Designing a minibinder for an XRE family transcriptional regulator

The target is an XRE family transcriptional regulator from Hyphomicrobiales, possibly one domain of it: MITAPQLRAARALLGIDQRRLAELSGLSVPTIQRMEASESIIRGNVDSLMKLIGALDLAGVELIAEGASSQTGGRGVRLKADFDPAKVLGGVDADAKIPVRSVA

The starting binder is: PSEKEMWAMAEEVVIAEYQISKNNRRRKERGLPPDEESQAALVARLHGLMILFKRAGEEELFDNAAKMFRIMGLEPPEVQ

Structure prediction before any mutation:
């Protein structure tokens, strides 16, 4: 499964924007924009997903399935399986010192 | 299962097919036969998803699963 945050993280690892990803995958820019705007799991027809997976693999990104170990062992980041954003971001005003992004 | 869970199931099959195809290409380069057991397991899993998606009324997911059969060089089975 591929999530919108996972796709954005893959672009960050590669250092590319959405336009470049569209070129690499053969998908349209609006398609990439829609995928990355999804709330969680990206939705697409099988052709679009195959193109995306193949482009990321050829560019050097390994997509790691939930619960799986990395097959290549490269340096990367992943969310822990028990991550709950509500526990981290719940009561937003209570923990405004979270350093990553602007506080809402 | 929820709609979100059904989409996740479909995407896992797409990723699995990509990896099986990649592994079978590597096996061919080494003079080994394809991993038919993994491919058969994937076909059975995909068939089960078609049944699930049809029963749930998930037309887009059903069409994607049927297309996945054709990408694998197979005819999608009929589902009631």
């Amino acid at each position: 499964m591929i999530t919108a945050p996972q796709l954005r993280a893959a672009r960050a690892l590669l250092g590319i924007d959405q336009r470049r990803l569209a070129e690499l995958s053969g998908l349209s820019v609006p398609t990439i924009q829609r995928m990355e705007a999804s709330e969680s799991i990206i939705r697409g027809n099988v052709d679009s997903l195959m193109k995306l997976i193949g482009a990321l693999d050829l560019a050097g990104v390994e997509l790691i399935a939930e619960g799986a170990s990395s097959q290549t062992g490269g340096r990367g980041v992943r969310l822990k399986a028990d991550f709950d954003p509500a526990k981290v971001l719940g009561g937003v005003d209570a923990d405004a010192k979270i350093p990553v992004r602007s506080v809402a | 299962p929820s709609e979100k869970e059904m989409w996740a199931m479909a995407e896992e099959v797409v990723i699995a097919e990509y990896q099986i195809s990649k592994n079978n290409r590597r096996r061919k380069e080494r003079g080994l036969p394809p991993d038919e057991e993994s491919q058969a397991a994937l076909v059975a899993r995909l068939h089960g998803l078609m049944i699930l998606f049809k029963r749930a009324g998930e037309e887009e997911l059903f069409d994607n699963a049927a297309k996945m059969f054709r990408i694998m060089g197979l005819e999608p089975p009929e589902v009631q």

All structures and binding outcomes here are computed predictions, and none has been measured.

Would p.Ala10Leu, in the binder's first helix, tighten or loosen the predicted grip on the target? Tighten it greatly. The starting binder has no reliably modelled position, whereas this variant settles with Leu10 against target Val46. The longer hydrophobic side chain probably reaches a surface that alanine cannot. This becomes the best design so far.

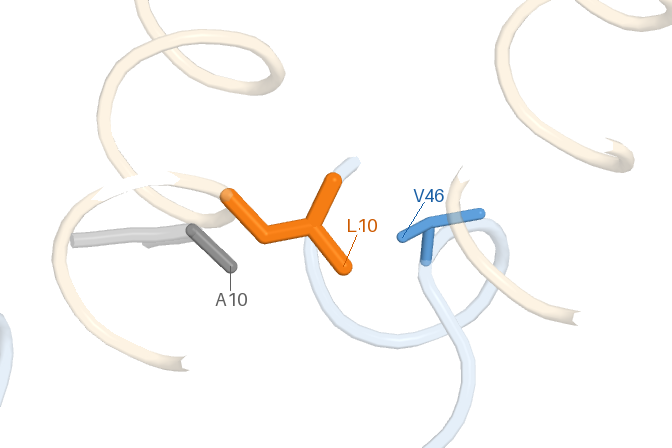
Binder substitution p.Ala10Leu beside target Val46, with the old side chain gray, the new one orange and target residues blue. Only one of the repeated predictions is pictured each time, with dashes for its possible hydrogen bonds; some don't hold up in repeat predictions, and the text doesn't count them.

Is the variant with p.Trp7Ile and p.Val14Ile, both in the first helix, predicted to bind less well than the best design so far? Yes, far less well. Binder position 7 shifts from target Arg43 to Ile41, and position 14 keeps target Val46 and Leu49 but loses Met50. Binder Leu10 also leaves target Val46, suggesting a disturbance along the helix. Either substitution could be responsible, and neither is kept.

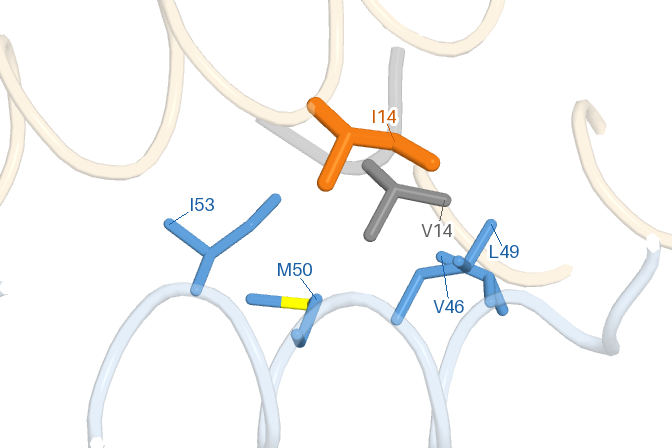
Binder substitution p.Val14Ile with target Val46, Leu49, Met50 and Ile53.

How does the first-helix pair p.Ala8Phe and p.Leu10Val stack up against the best design so far on predicted binding? Roughly level. Binder Phe8 rests on target Met1, as alanine does, while the shorter Val10 only grazes target Val46. That looser contact seems tolerable, at least alongside Phe8. The binder keeps Ala8 and Leu10.

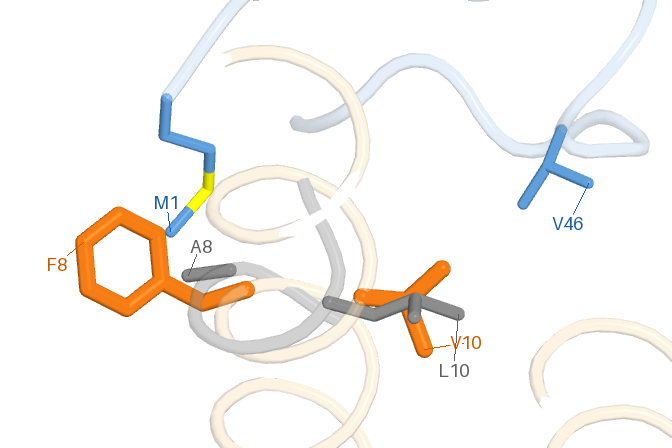
Binder substitutions p.Ala8Phe and p.Leu10Val with target Met1 and Val46.

Would p.Ala8Glu, together with p.Ile71Gly in the third helix, strengthen or weaken the modelled hold? Weaken it. Binder Glu8 still meets target Met1, but brings a negative charge near target Glu66. Glycine, lacking a side chain, gives up binder Ile71's packing against target Val46 and Asp47. Repulsion and lost packing are both plausible costs, and the pair is dropped.

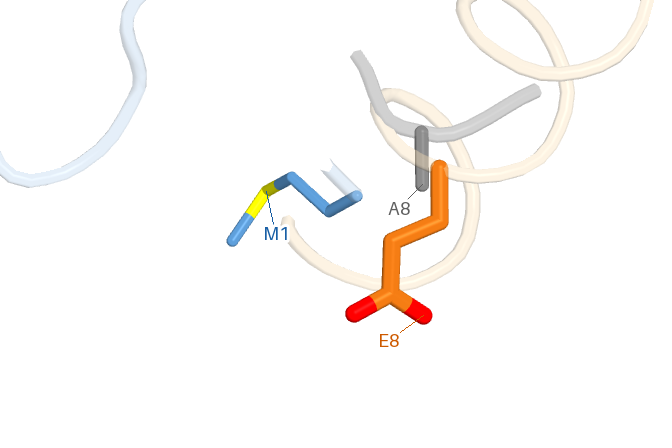
Binder substitution p.Ala8Glu beside target Met1.

Is the first-helix variant p.Tyr18Thr expected to bind less well than the best design so far? Yes, less well. Binder Tyr18 lies across target Met50, Ile53, Gly54 and Asp57, and hydrogen-bonds to that aspartate. Of these, threonine reaches only Ile53. It is probably too short to replace a ring that covers the helix surface and carries a hydroxyl at its tip, so tyrosine stays.

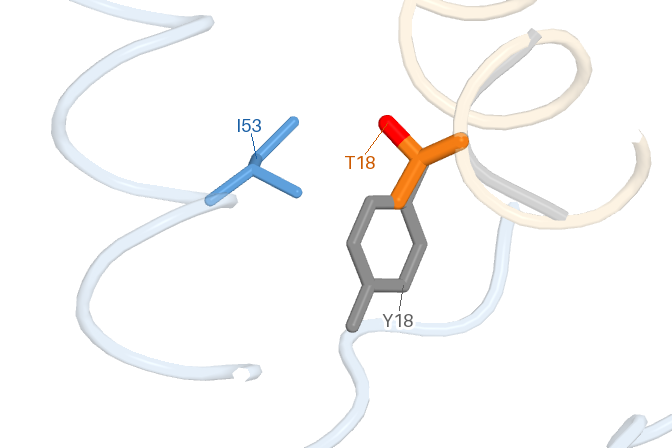
Binder substitution p.Tyr18Thr near target Ile53, with the old binder laid onto the new pose.

Where does p.Glu11Gln in the first helix, with p.Lys67Trp in the third, stand against the best design so far on predicted binding? Ahead of it. Binder Gln11 retains a hydrogen bond to the backbone of target Ile2 and adds one to that of Ile42, plausibly because an amide can donate as well as accept. Binder Trp67 hydrogen-bonds to target Asp47 in place of lysine's salt bridge. This step cannot divide the credit, and both substitutions carry forward.

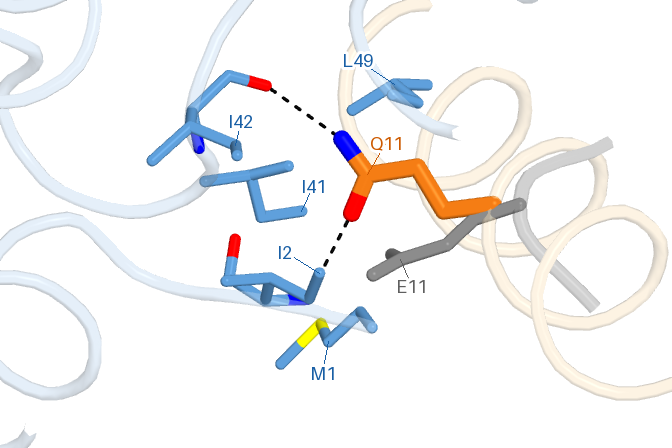
Binder substitution p.Glu11Gln among target Met1, Ile2, Ile41, Ile42 and Leu49.

Would p.Gln11Met and p.Lys22Ile, both in the first helix, tighten or loosen the computed grip? Loosen it sharply, leaving no dependable placement on the target. Methionine cannot reproduce binder Gln11's hydrogen bonds to the target backbone, nor can isoleucine replace binder Lys22's salt bridge with target Asp57. Losing either polar anchor might explain the result, and both substitutions are discarded.

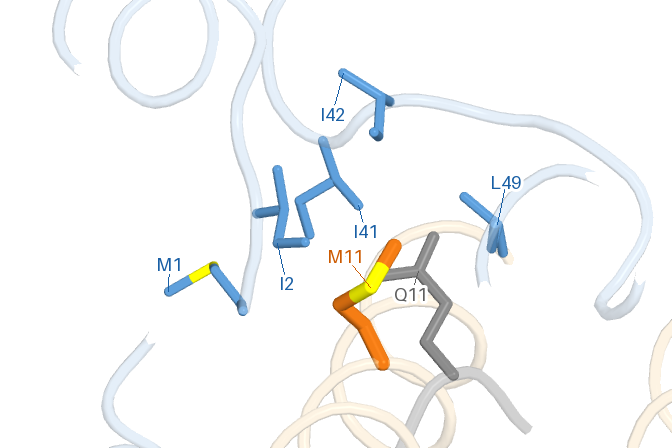
Binder substitution p.Gln11Met with target Met1, Ile2, Ile41, Ile42 and Leu49.

Is the variant with p.Glu3Asp in the first helix and p.Glu60Asp in the third predicted to bind less well than the best design so far? No, about as well. Binder Asp3 preserves the salt bridge with target Arg43, while Asp60 gives up only a glancing touch of that arginine. Binder Lys4 loses its hydrogen bond to target Ser40, with little apparent cost. The shorter acids are not adopted.

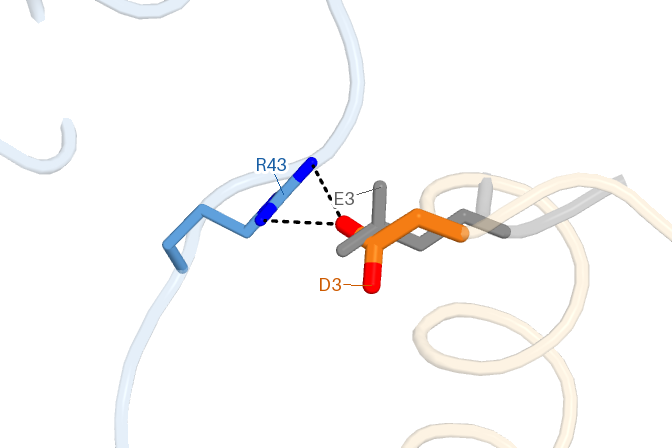
Binder substitution p.Glu3Asp beside target Arg43.

How does p.Gln11Trp with p.Ile71Tyr compare with the best design so far on modelled binding? Far behind it. Binder Trp11 presses against target Ile42, Arg43, Val46 and Leu49, but loses the hydrogen bond to the backbone of target Ile2. Binder position 71 moves from target Val46 to Met50, and binder Trp67 loses its bond to target Asp47. The bulky rings may add packing at the expense of polar fit. Neither is kept.

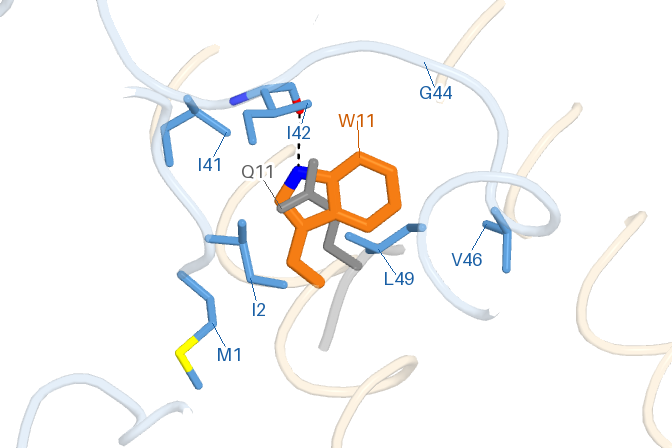
Binder substitution p.Gln11Trp among target Met1, Ile2, Ile41, Ile42, Gly44, Val46 and Leu49.

Would p.Met6Ile in the first helix, paired with p.Ile71Phe, firm up or relax the predicted hold? Relax it. Binder position 6 has no lasting target contact either way. Binder Phe71, like tyrosine before it, trades target Val46 for Met50, and the bond from binder Trp67 to target Asp47 again disappears. The repetition suggests that a ring fits poorly here, though it is never tested alone. Both substitutions are set aside.

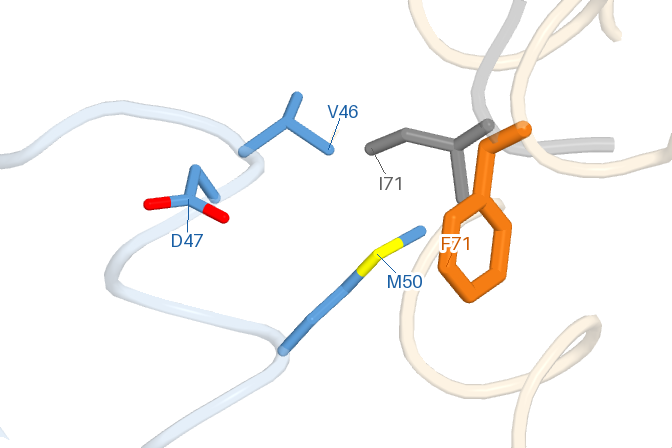
Binder substitution p.Ile71Phe with target Val46, Asp47 and Met50.

Is the variant with p.Ala8Tyr and p.Trp67Asn expected to bind less well than the best design so far? No, about equally well. Binder Tyr8 reaches target Ile41 as well as Met1. Binder Asn67 touches target Val46 and keeps a hydrogen bond to Asp47, hinting that a polar partner for this aspartate matters more than bulk. The best design so far is unchanged.

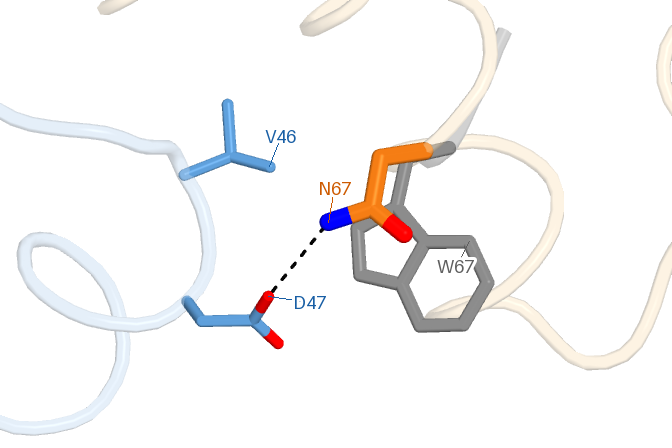
Binder substitution p.Trp67Asn beside target Val46 and Asp47.

How does p.Lys22Tyr, with p.Asn64Leu in the third helix, stack up on computed binding? Far behind the best design so far, with no trustworthy bound arrangement. Tyrosine removes the charge that pairs with target Asp57. Binder Asn64 sits against target Asn45 and Val46 and hydrogen-bonds to the latter's backbone, which leucine's side chain cannot do. Either loss could be decisive, so the binder keeps Lys22 and Asn64.

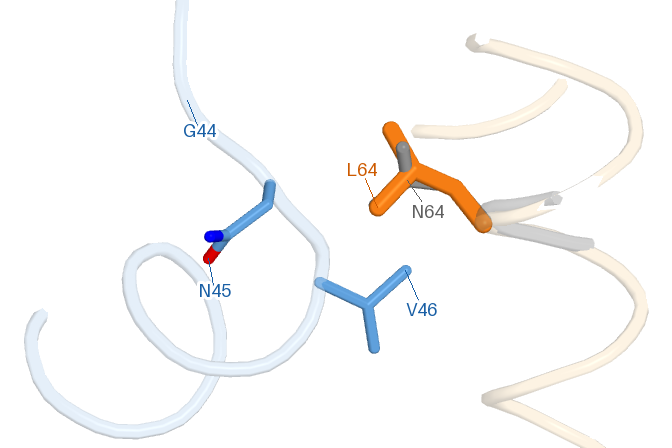
Binder substitution p.Asn64Leu near target Gly44, Asn45 and Val46, with the variant laid onto the earlier design's pose.

Would p.Lys4Glu and p.Val14Ala, in the first helix, tighten or loosen the predicted grip? Tighten it. Binder Glu4 hydrogen-bonds to target Ser40 and touches Ile41, just as lysine does. Binder Ala14 merely brushes target Met50 and Ile53, giving up valine's packing on Val46, Leu49 and Met50, while binder Ile15 gains target Ile53. A smaller residue may let the helix settle better, but the contacts do not clearly explain the gain. Both substitutions carry forward.

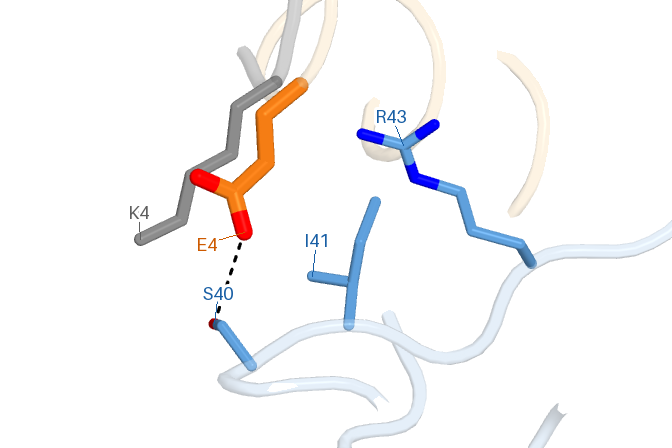
Binder substitution p.Lys4Glu with target Ser40, Ile41 and Arg43.

Is p.Trp7Ile on its own predicted to bind less well than the best design so far? Yes, less well. Binder position 7 again exchanges target Arg43 for Ile41, and binder Ile71 loses target Val46, despite some new packing along the first helix. This step isolates the substitution and suggests that tryptophan's broad ring suits the target loop better than a short branched chain. Tryptophan stays.

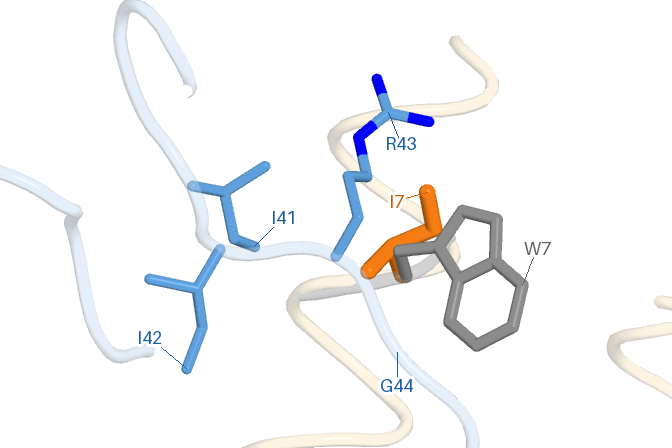
Binder substitution p.Trp7Ile beside target Ile41, Ile42, Arg43 and Gly44.

Where does p.Glu3Trp with p.Trp67Lys stand against the best design so far on modelled binding? Ahead of it. Binder position 3 goes from skimming target Arg43 to no persistent contact, while Lys67 restores the salt bridge with target Asp47. Binder Trp7 leaves target Arg43 for Gly44 and Asn45 and hydrogen-bonds to the backbone of target Ile42. The charge pair and the reseated ring may both help, and both substitutions are kept.

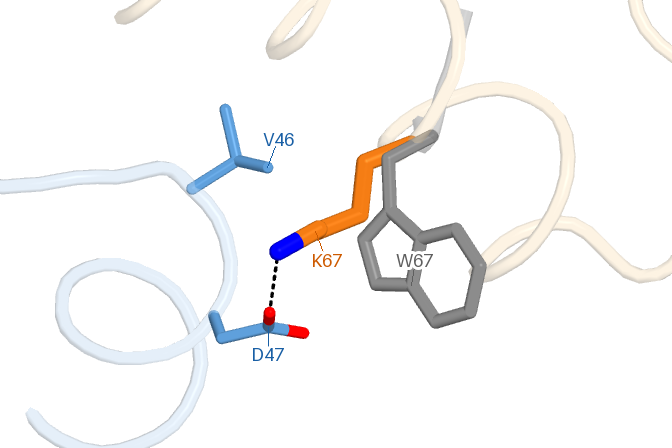
Binder substitution p.Trp67Lys with target Val46 and Asp47.

Would p.Tyr18Leu and p.Lys67Tyr strengthen or weaken the expected hold? Weaken it greatly. Binder Leu18, like threonine earlier, retains only target Ile53, and it cannot hydrogen-bond to Asp57. Binder Tyr67 offers target Asp47 a hydrogen bond instead of a salt bridge and loses target Val46. Poorer pairing with these aspartates probably compounds the lost packing. Neither substitution is retained.

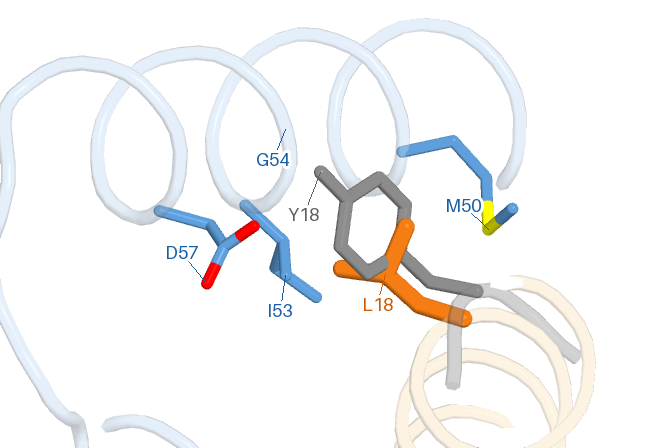
Binder substitution p.Tyr18Leu with target Met50, Ile53, Gly54 and Asp57.

Is the variant with p.Gln11Asp and p.Ala14Leu predicted to bind less well than the best design so far? Yes, far less well. Binder Asp11 bonds to the target backbone at Met1 and Ile2 but no longer bridges to Ile42. Binder Leu14 adds target Val46 and Met50 to its Leu49 contact, yet binder Leu10 loses target Val46 and binder Trp7 loses its bond to target Ile42. The short acid, crowding by leucine, or both may be responsible, and the pair is dropped.

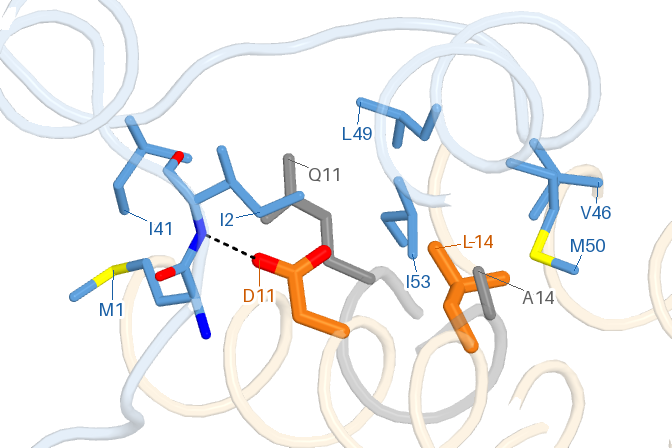
Binder substitutions p.Gln11Asp and p.Ala14Leu among target Met1, Ile2, Ile41, Val46, Leu49, Met50 and Ile53.

The best design overall carries p.Glu3Trp, p.Lys4Glu, p.Ala10Leu, p.Glu11Gln and p.Val14Ala. It has a confidently modelled interface and is predicted to bind far better than the start. Its sequence is: PSWEEMWAMLQEVAIAEYQISKNNRRRKERGLPPDEESQAALVARLHGLMILFKRAGEEELFDNAAKMFRIMGLEPPEVQ

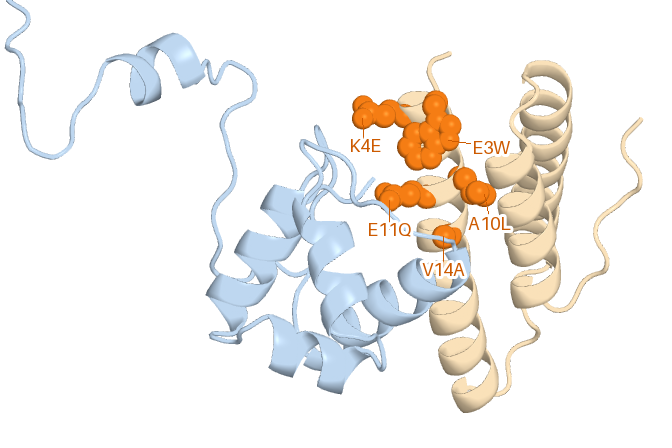
The whole final complex, with the target pale blue, the binder pale orange and side chains that differ from the start as orange spheres.

What does this target want from a binder? The predictions favor hydrophobic cover for target Val46, supplied by binder Leu10, Met68 and Ile71, with hydrogen bonds to exposed backbone nearby. Binder Gln11 bridges target Ile2 and Ile42, binder Asn64 bonds to target Val46, and binder Trp7 lays a broad ring along the target loop. They also favor partners for the target's aspartates: binder Lys67 for Asp47, and binder Tyr18 and Lys22 for Asp57. A small residue seems to suit binder position 14, beside Ile15 packing against target Met1, Ile2 and Ile53.

The predictions disfavor smaller side chains in place of binder Trp7 or Tyr18. Less certainly, because the evidence comes from paired substitutions, they argue against acidic or hydrophobic residues at binder position 11, bulk at 14, an acid at 8, glycine or a ring at 71, and giving up the charge at 22 or the amide at 64.